The target is the response regulatory domain of PilR, a response regulator protein from Pseudomonas aeruginosa.

Target sequence: KALIVDDEPDIRELLEITLGRMKLDTRSARNVKEARELLAREPFDLCLTDMRLPDGSGLDLVQYIQQRHPQTPVAMITAYGSLDTAIQALKAGAFDFLTKPVDLGRLRELVATAL

Starting antibody Fv, numbered sequentially along each chain: VH: DVQLQESGPSLVKPSQTLSLTCSVTGDSITDNYWSWIRKFPGNRLEYMGYVKSSGGAYYNPSLKSRISITRDTSKNQYYLDLNSVTTEDTATYYCANRTGSYWGQGTLVTVSA VL: DIVLTQSPATLSVTPGNSVSLSCRASQSIEISLHWYQQKSHESPRLLIKYADVLVSGIPSRFSGSGSGTDFTLSINSVETEDFGMYFCQQSYNEIRTFGGGTKLEIK

Structure prediction before any mutation:
Amino acid sequence: KALIVDDEPDIRELLEITLGRMKLDTRSARNVKEARELLAREPFDLCLTDMRLPDGSGLDLVQYIQQRHPQTPVAMITAYGSLDTAIQALKAGAFDFLTKPVDLGRLRELVATAL
Amino acid sequence: DVQLQESGPSLVKPSQTLSLTCSVTGDSITDNYWSWIRKFPGNRLEYMGYVKSSGGAYYNPSLKSRISITRDTSKNQYYLDLNSVTTEDTATYYCANRTGSYWGQGTLVTVSA
Amino acid sequence: DIVLTQSPATLSVTPGNSVSLSCRASQSIEISLHWYQQKSHESPRLLIKYADVLVSGIPSRFSGSGSGTDFTLSINSVETEDFGMYFCQQSYNEIRTFGGGTKLEIK
Repeated sequence: KALIVDDEPDIRELLEITLGRMKLDTRSARNVKEARELLAREPFDLCLTDMRLPDGSGLDLVQYIQQRHPQTPVAMITAYGSLDTAIQALKAGAFDFLTKPVDLGRLRELVATAL
Repeated sequence: DVQLQESGPSLVKPSQTLSLTCSVTGDSITDNYWSWIRKFPGNRLEYMGYVKSSGGAYYNPSLKSRISITRDTSKNQYYLDLNSVTTEDTATYYCANRTGSYWGQGTLVTVSA
Repeated sequence: DIVLTQSPATLSVTPGNSVSLSCRASQSIEISLHWYQQKSHESPRLLIKYADVLVSGIPSRFSGSGSGTDFTLSINSVETEDFGMYFCQQSYNEIRTFGGGTKLEIK
């Protein structure tokens, strides 16, 4: 089961379709608050989160997961040109990082590695 | 049920600003990305731009110097302003969510002296 | 800009026959290709999302296929209500673009 956190409806849908074809159940959140609520209710084998969310930073969510759900690997997906952001994500405890537009081959490799 | 409704003038004079409103019901304007799309005579569609859930906007580069997309969260509406129009801006204008699952009915705007 | 080229521009068909409409992208867009129908005096209607996912409520005679640069919309056993314009649209990057359309008309 994977948690998808992104405020862009298209990105959530693309990831849901792609991960569903890899036989993963998915839950989606539009912001940090929804993501934290889902994490409190059920376990996840993977989290994919955007860097910028309407109510906070994806970095804060990565740190939250590392503290409260250390068994859940987290990867960051963020807009092109965010190299410093990628470094920050890895330092916060994300196991990997992808840029938008999402390369689905890279996404599949990332997911296979996490599982 | 999400519904979108365009409103605004059907006739605008050249060099003026075309201003349209999209009224949204069934969803909060802050919970989605909302687009303006136009259809020219001859059946060509152009994606004009959208406003993000955060309030920022993206504009088609071909329109960037002339276009503004804004919103009013208290009215649950978003807007198109297109400056310095010419007869080439005559088109049917649609509001839609960015994923294209909900569209307004469209409004024909004619630019004519 | 990602250019979407639709062919043919016009397709004449007798109801009951099957057709295929083509959309070719100027670069790979992976699966981020969507198909719309637009009949006279109506708004565009989303039929297929992400190349091959049929939208809820759309008749099963519609289907999509392809990935990368070459995409196809198929209509099995065309009905009279299917005549109109068909557009592809990509969502791969922020600059969203439409194809030029295919007019499906009665033969």

None of these binders was made or assayed, so every structure and binding effect described here is a prediction.

The first design makes the substitution D31→N in heavy-chain CDR-H1, and the predicted effect is neutral. The aspartate forms a salt bridge with target R30, which the asparagine replaces with a hydrogen bond. Nearby, heavy-chain S53 loses its hydrogen bond to target D7. A neutral polar partner seems to serve R30 about as well as a charged one. The starting Fv remains the parent sequence, the best design so far and the basis for comparison.

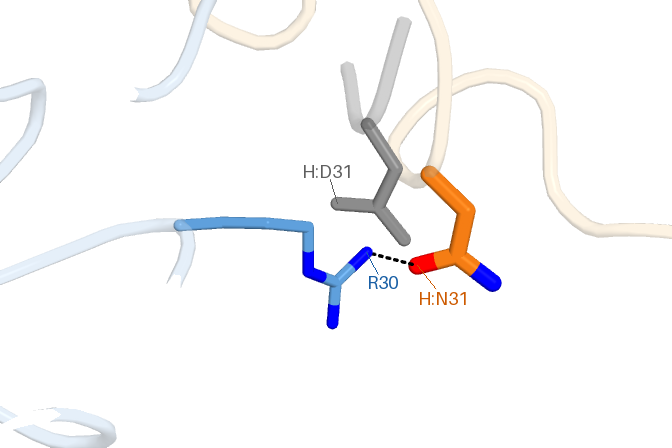
Heavy-chain D31→N beside target R30, with the old side chain in gray, the new one in orange and the target in blue. The close-ups each come from a single predicted structure, whose polar contacts are dashed; the discussion ignores those that don't recur across predictions.

Light-chain K49→E, in the framework, is computed to be strongly unfavorable. The lysine lies against target E13 and forms a salt bridge with it, whereas the glutamate variant cannot be placed on the target with confidence. Reversing the charge probably turns an attraction into a repulsion, and K49 is kept.

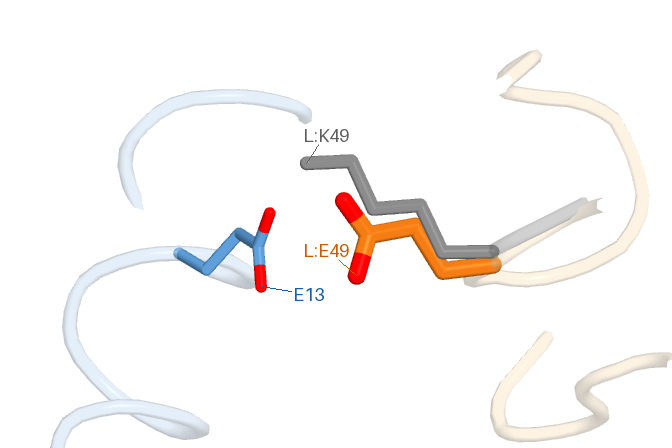
Light-chain K49→E and target E13, with the variant superimposed on the parent's pose.

With light-chain Y50→T in CDR-L2, the modelled interface deteriorates sharply. The tyrosine hydrogen-bonds to the backbone of target D10 and covers E13, L14 and I17 along the same helix. Threonine retains only the I17 contact, and new packing between heavy-chain R98 and target P9 does not compensate. The side chain appears too short to span this surface, so the parent sequence is unchanged.

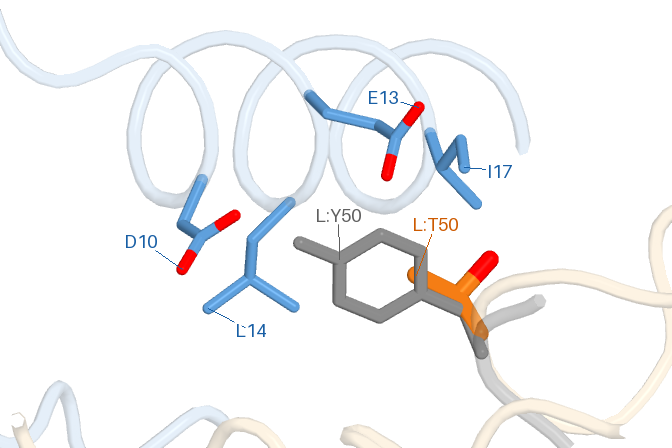
Light-chain Y50→T with target D10, E13, L14 and I17.

Heavy-chain T99→Y, in CDR-H3, is expected to reduce affinity. Threonine sits against target P9 and D10, while the larger tyrosine reaches instead to E13, packing and hydrogen-bonding there. Heavy-chain D31 also loses its salt bridge to target R30. The ring may be too bulky for the threonine's place and shift the fit elsewhere. The substitution is dropped.

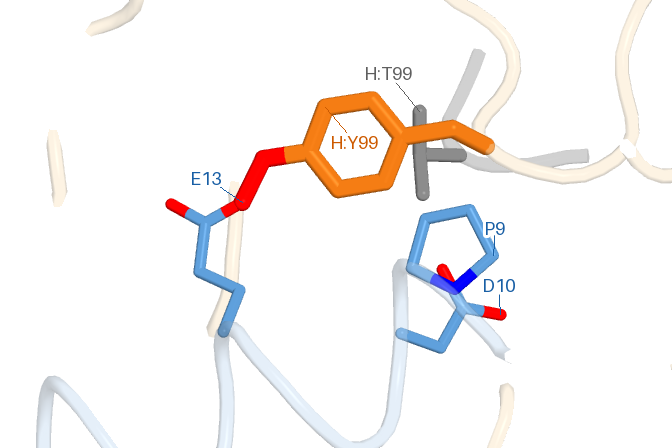
Heavy-chain T99→Y with target P9, D10 and E13.

For light-chain E30→L in CDR-L1, the predicted effect is strongly negative. The glutamate lies close to the like charge of target D103, but it also packs against D103 and L104 and hydrogen-bonds to the L104 backbone. With leucine, no reliable binding pose emerges. A hydrocarbon side chain cannot make that hydrogen bond, which plausibly costs more than removing the repulsion saves. E30 stays in the parent sequence.

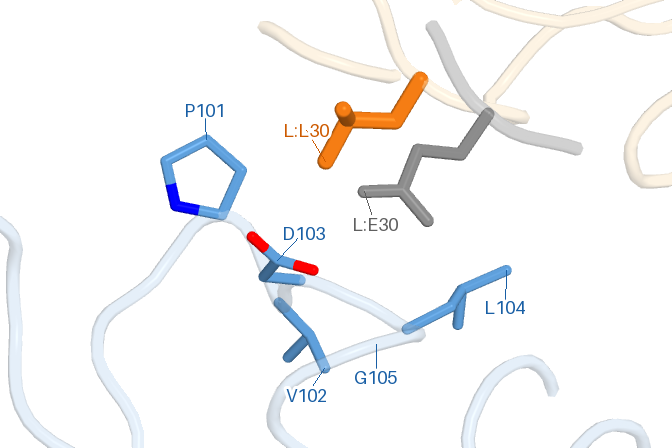
Light-chain E30→L with the target segment from P101 to G105.

Light-chain E94→R, in CDR-L3, is predicted to be helpful. Neither residue makes a consistent contact with the target, and the changes elsewhere are mixed. Heavy-chain D31 gains a backbone hydrogen bond to target R30, heavy-chain R98 gains packing on P9 but loses its salt bridge to E8, and heavy-chain T99 shifts from D10 toward E13. Light-chain K49 no longer packs on E13. These contacts do not explain the gain, though removing a negative charge near the target's acidic D7, E8 and D10 might. This design becomes the parent sequence.

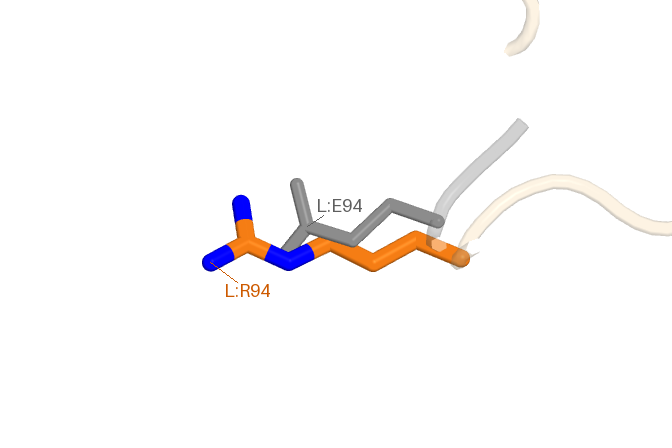
Light-chain E94→R, with no target residue close enough to be drawn.

Light-chain Y50→R is expected to reduce affinity substantially. Arginine reproduces the tyrosine's hydrogen bond to the target D10 backbone and its packing on E13, L14 and I17, and even adds a salt bridge to E13. The only loss is the packing of heavy-chain T99 on E13, so the contacts hardly account for the result. One possibility is that a positive charge is poorly accommodated beside light-chain K49 and over the target's hydrophobic L14 and I17. The tyrosine is retained.

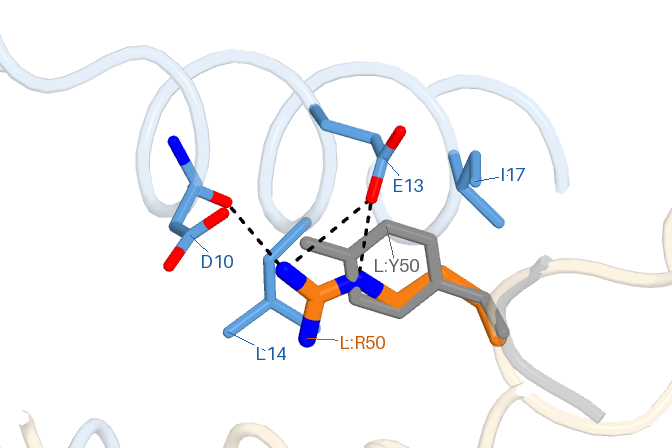
Light-chain Y50→R with target D10, E13, L14 and I17.

Heavy-chain Y33→K, in CDR-H1, is predicted to be very harmful. The tyrosine hydrogen-bonds to target D7 and rests on D7, E8 and P9, but the lysine variant has no dependable pose. Although its charge complements these acids, a flexible chain with a charged tip may be a poor replacement for the ring's packing surface. The parent sequence stands.

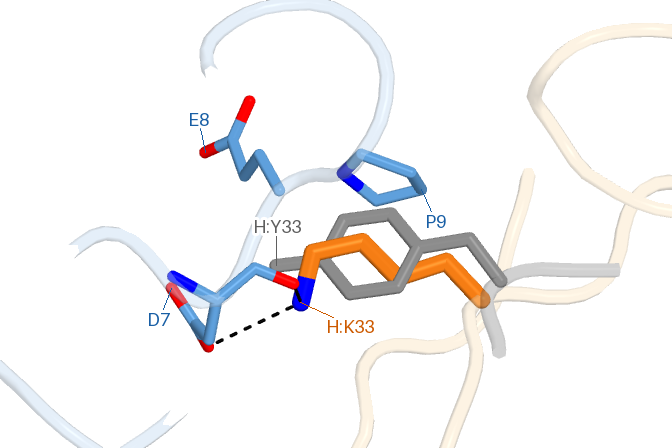
Heavy-chain Y33→K with target D7, E8 and P9.

At the same position, heavy-chain Y33→R is also computed to be highly unfavorable. Arginine keeps the packing on target D7, E8 and P9, hydrogen-bonds to the D7 backbone and forms salt bridges with D7 and E8, while heavy-chain T99 loses its contact with E13. Again, the contacts look better than the outcome. Together with the lysine result, this suggests that the site disfavors a positive charge, perhaps because stripping water from it costs more than the salt bridges return. The substitution is not adopted.

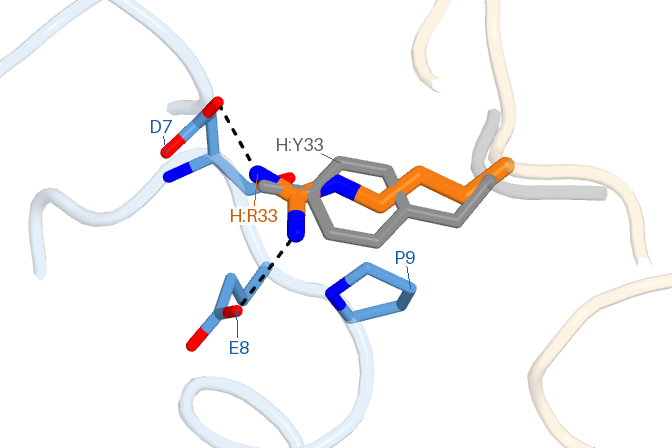
Heavy-chain Y33→R with target D7, E8 and P9.

The modelled interface improves with light-chain R96→K in CDR-L3. Both residues form a salt bridge with target D10. Around them, light-chain R94 comes to rest on target Y80, and heavy-chain R98 stops packing on D10. The smaller charged group of lysine may fit better where heavy-chain R98 also approaches D10, though the contacts do not establish this. K96 joins R94 in the parent sequence.

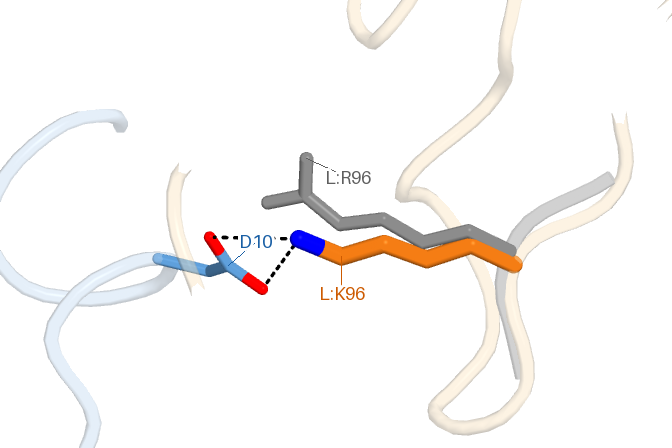
Light-chain R96→K beside target D10.

The next design combines heavy-chain T99→A with light-chain Y50→Q and Y92→R, and the set is predicted to be harmless, with no clear gain. Alanine gives up the threonine's packing and only grazes target D10. Glutamine still covers target E13, L14 and I17, hydrogen-bonding to E13 instead of the D10 backbone. In CDR-L3, arginine keeps the tyrosine's contact with target P101 and adds a hydrogen bond to the V102 backbone, while light-chain R94 leaves Y80. Gains and losses may cancel, but the result suggests that light-chain position 50 can do without a ring if its side chain is long and neutral. The parent sequence is retained.

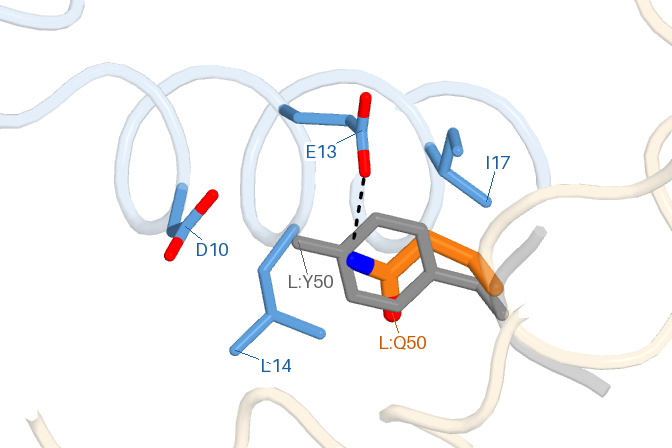
Light-chain Y50→Q with target D10, E13, L14 and I17.

Heavy-chain Y33→N, made together with light-chain R94→I and K96→H, has a negative predicted effect. Asparagine only brushes target D7, E8 and P9, isoleucine lacks the arginine's contact with Y80, and histidine sits at the edge of D10 without the salt bridge. In CDR-H2, heavy-chain Y50 and K52 engage target E8, and K52 forms a salt bridge with D7. However, heavy-chain D31 loses its backbone hydrogen bond to R30, heavy-chain S53 its bond to D7, and heavy-chain R98 its packing on P9. Thinner packing and the missing D10 salt bridge are both plausible causes, and the design cannot separate them. None of these substitutions is kept.

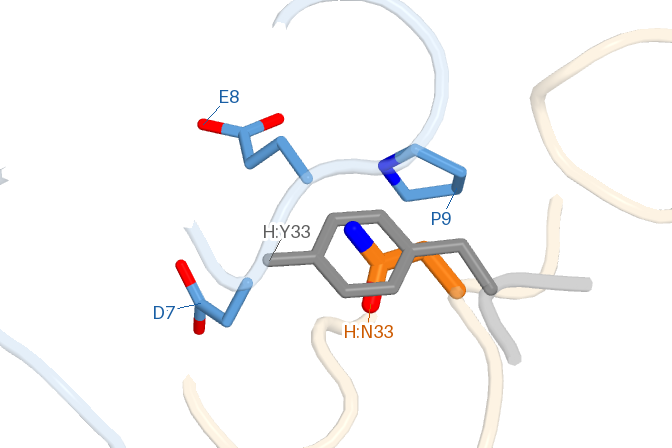
Heavy-chain Y33→N with target D7, E8 and P9.

When heavy-chain S53→T accompanies light-chain E30→I and S91→T, the modelled interface deteriorates markedly. T53 preserves the serine's hydrogen bond to target D7 and adds packing there, while T91, like the serine, scarcely reaches D10. I30 still packs on target L104 but loses the backbone hydrogen bond and the D103 contact. Heavy-chain D31 also loses its salt bridge to R30. The earlier leucine result makes isoleucine the likeliest cause, although its effect is not isolated here. The parent sequence is unchanged.

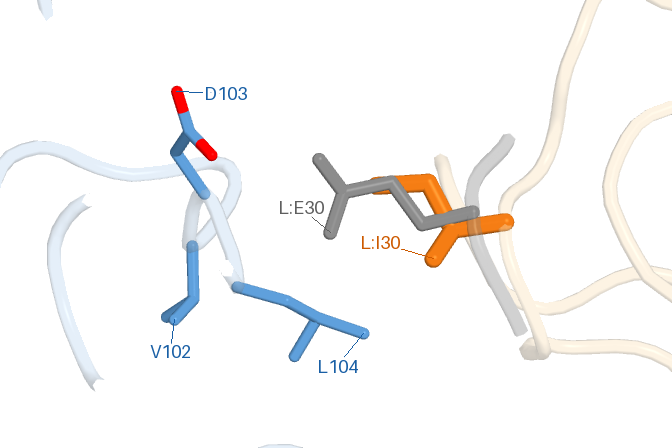
Light-chain E30→I with target V102, D103 and L104.

Light-chain R94→L is expected to leave affinity about the same. The arginine's packing on target Y80 disappears, and leucine makes only glancing contact with E8. Since an uncharged residue does as well, the earlier gain at this position probably owes more to removing glutamate than to adding arginine. R94 is kept.

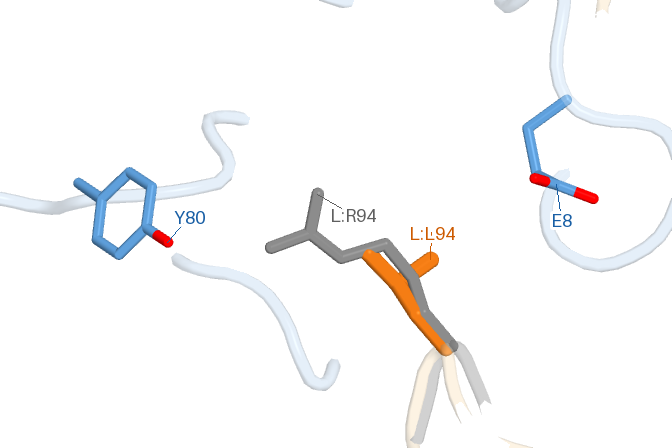
Light-chain R94→L with target E8 and Y80.

Heavy-chain Y33→L with light-chain E30→Q and Y92→T is expected to enhance affinity. L33 packs on target E8 and P9 but no longer engages D7. In CDR-H2, heavy-chain K52 now forms a salt bridge with D7, and heavy-chain Y50 packs on and hydrogen-bonds to E8. Q30 keeps the packing and backbone hydrogen bond at target L104, adds a bond to the V102 backbone and removes the like charge beside D103. T92 maintains the contact with P101. The D31–R30 salt bridge and S53–D7 hydrogen bond from the heavy chain are lost, as is light-chain R94's packing on Y80. Glutamine plausibly offers the glutamate's polarity without its repulsion, but the credit belongs to the combination, which is carried forward.

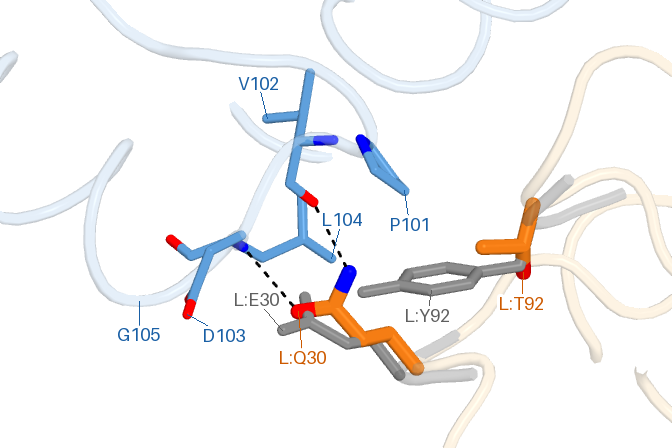
Light-chain E30→Q and Y92→T with the target segment from P101 to G105.

That design is the best overall. It carries heavy-chain Y33→L and light-chain E30→Q, Y92→T, E94→R and R96→K, and its confidently modelled interface is predicted to be far more favorable than the starting one.

Final sequence: VH: DVQLQESGPSLVKPSQTLSLTCSVTGDSITDNLWSWIRKFPGNRLEYMGYVKSSGGAYYNPSLKSRISITRDTSKNQYYLDLNSVTTEDTATYYCANRTGSYWGQGTLVTVSA VL: DIVLTQSPATLSVTPGNSVSLSCRASQSIQISLHWYQQKSHESPRLLIKYADVLVSGIPSRFSGSGSGTDFTLSINSVETEDFGMYFCQQSTNRIKTFGGGTKLEIK

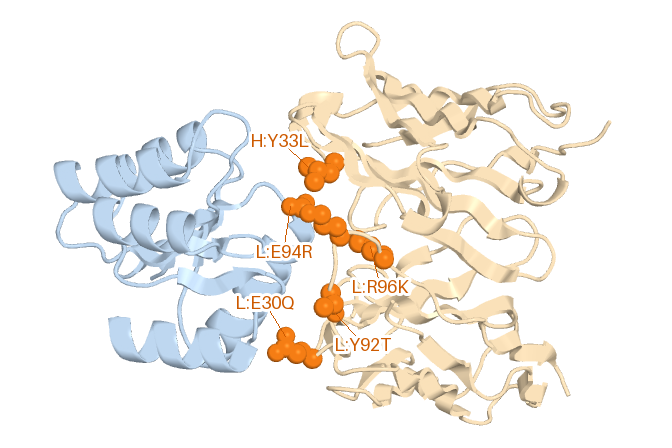
The final complex, with the target in pale blue, the binder in pale orange and the side chains that differ from the start as orange spheres.

The predictions favor a binder that meets the target's acidic residues with positive charges in particular places. In the final model, heavy-chain K52 pairs with D7, heavy-chain R98 with E8 and D10, light-chain R94 with E8, light-chain K96 with D10, and light-chain K49 with E13. Lysine is preferred to arginine at light-chain 96, while light-chain 94 accepts either arginine or leucine. Light-chain D52 supplies the opposite charge for target R21.

Between these charges, neutral packing is favored. Heavy-chain 33 suits leucine or tyrosine over target E8 and P9, and heavy-chain 99 suits a small residue beside P9 and D10. Light-chain 50 needs enough reach to cover target E13, L14 and I17, as tyrosine does, with light-chain I31 lying on L14 and L104. At light-chain 30, the best design has a neutral amide that bonds to the backbone of target V102 and L104, while several side chains can cover P101 from light-chain 92.

The predictions argue against glutamate at light-chain 49 or 94, a purely hydrophobic residue at light-chain 30, a short one at light-chain 50 and a bulky ring at heavy-chain 99. They also disfavor positive charge at heavy-chain 33 and light-chain 50, even where it forms new salt bridges.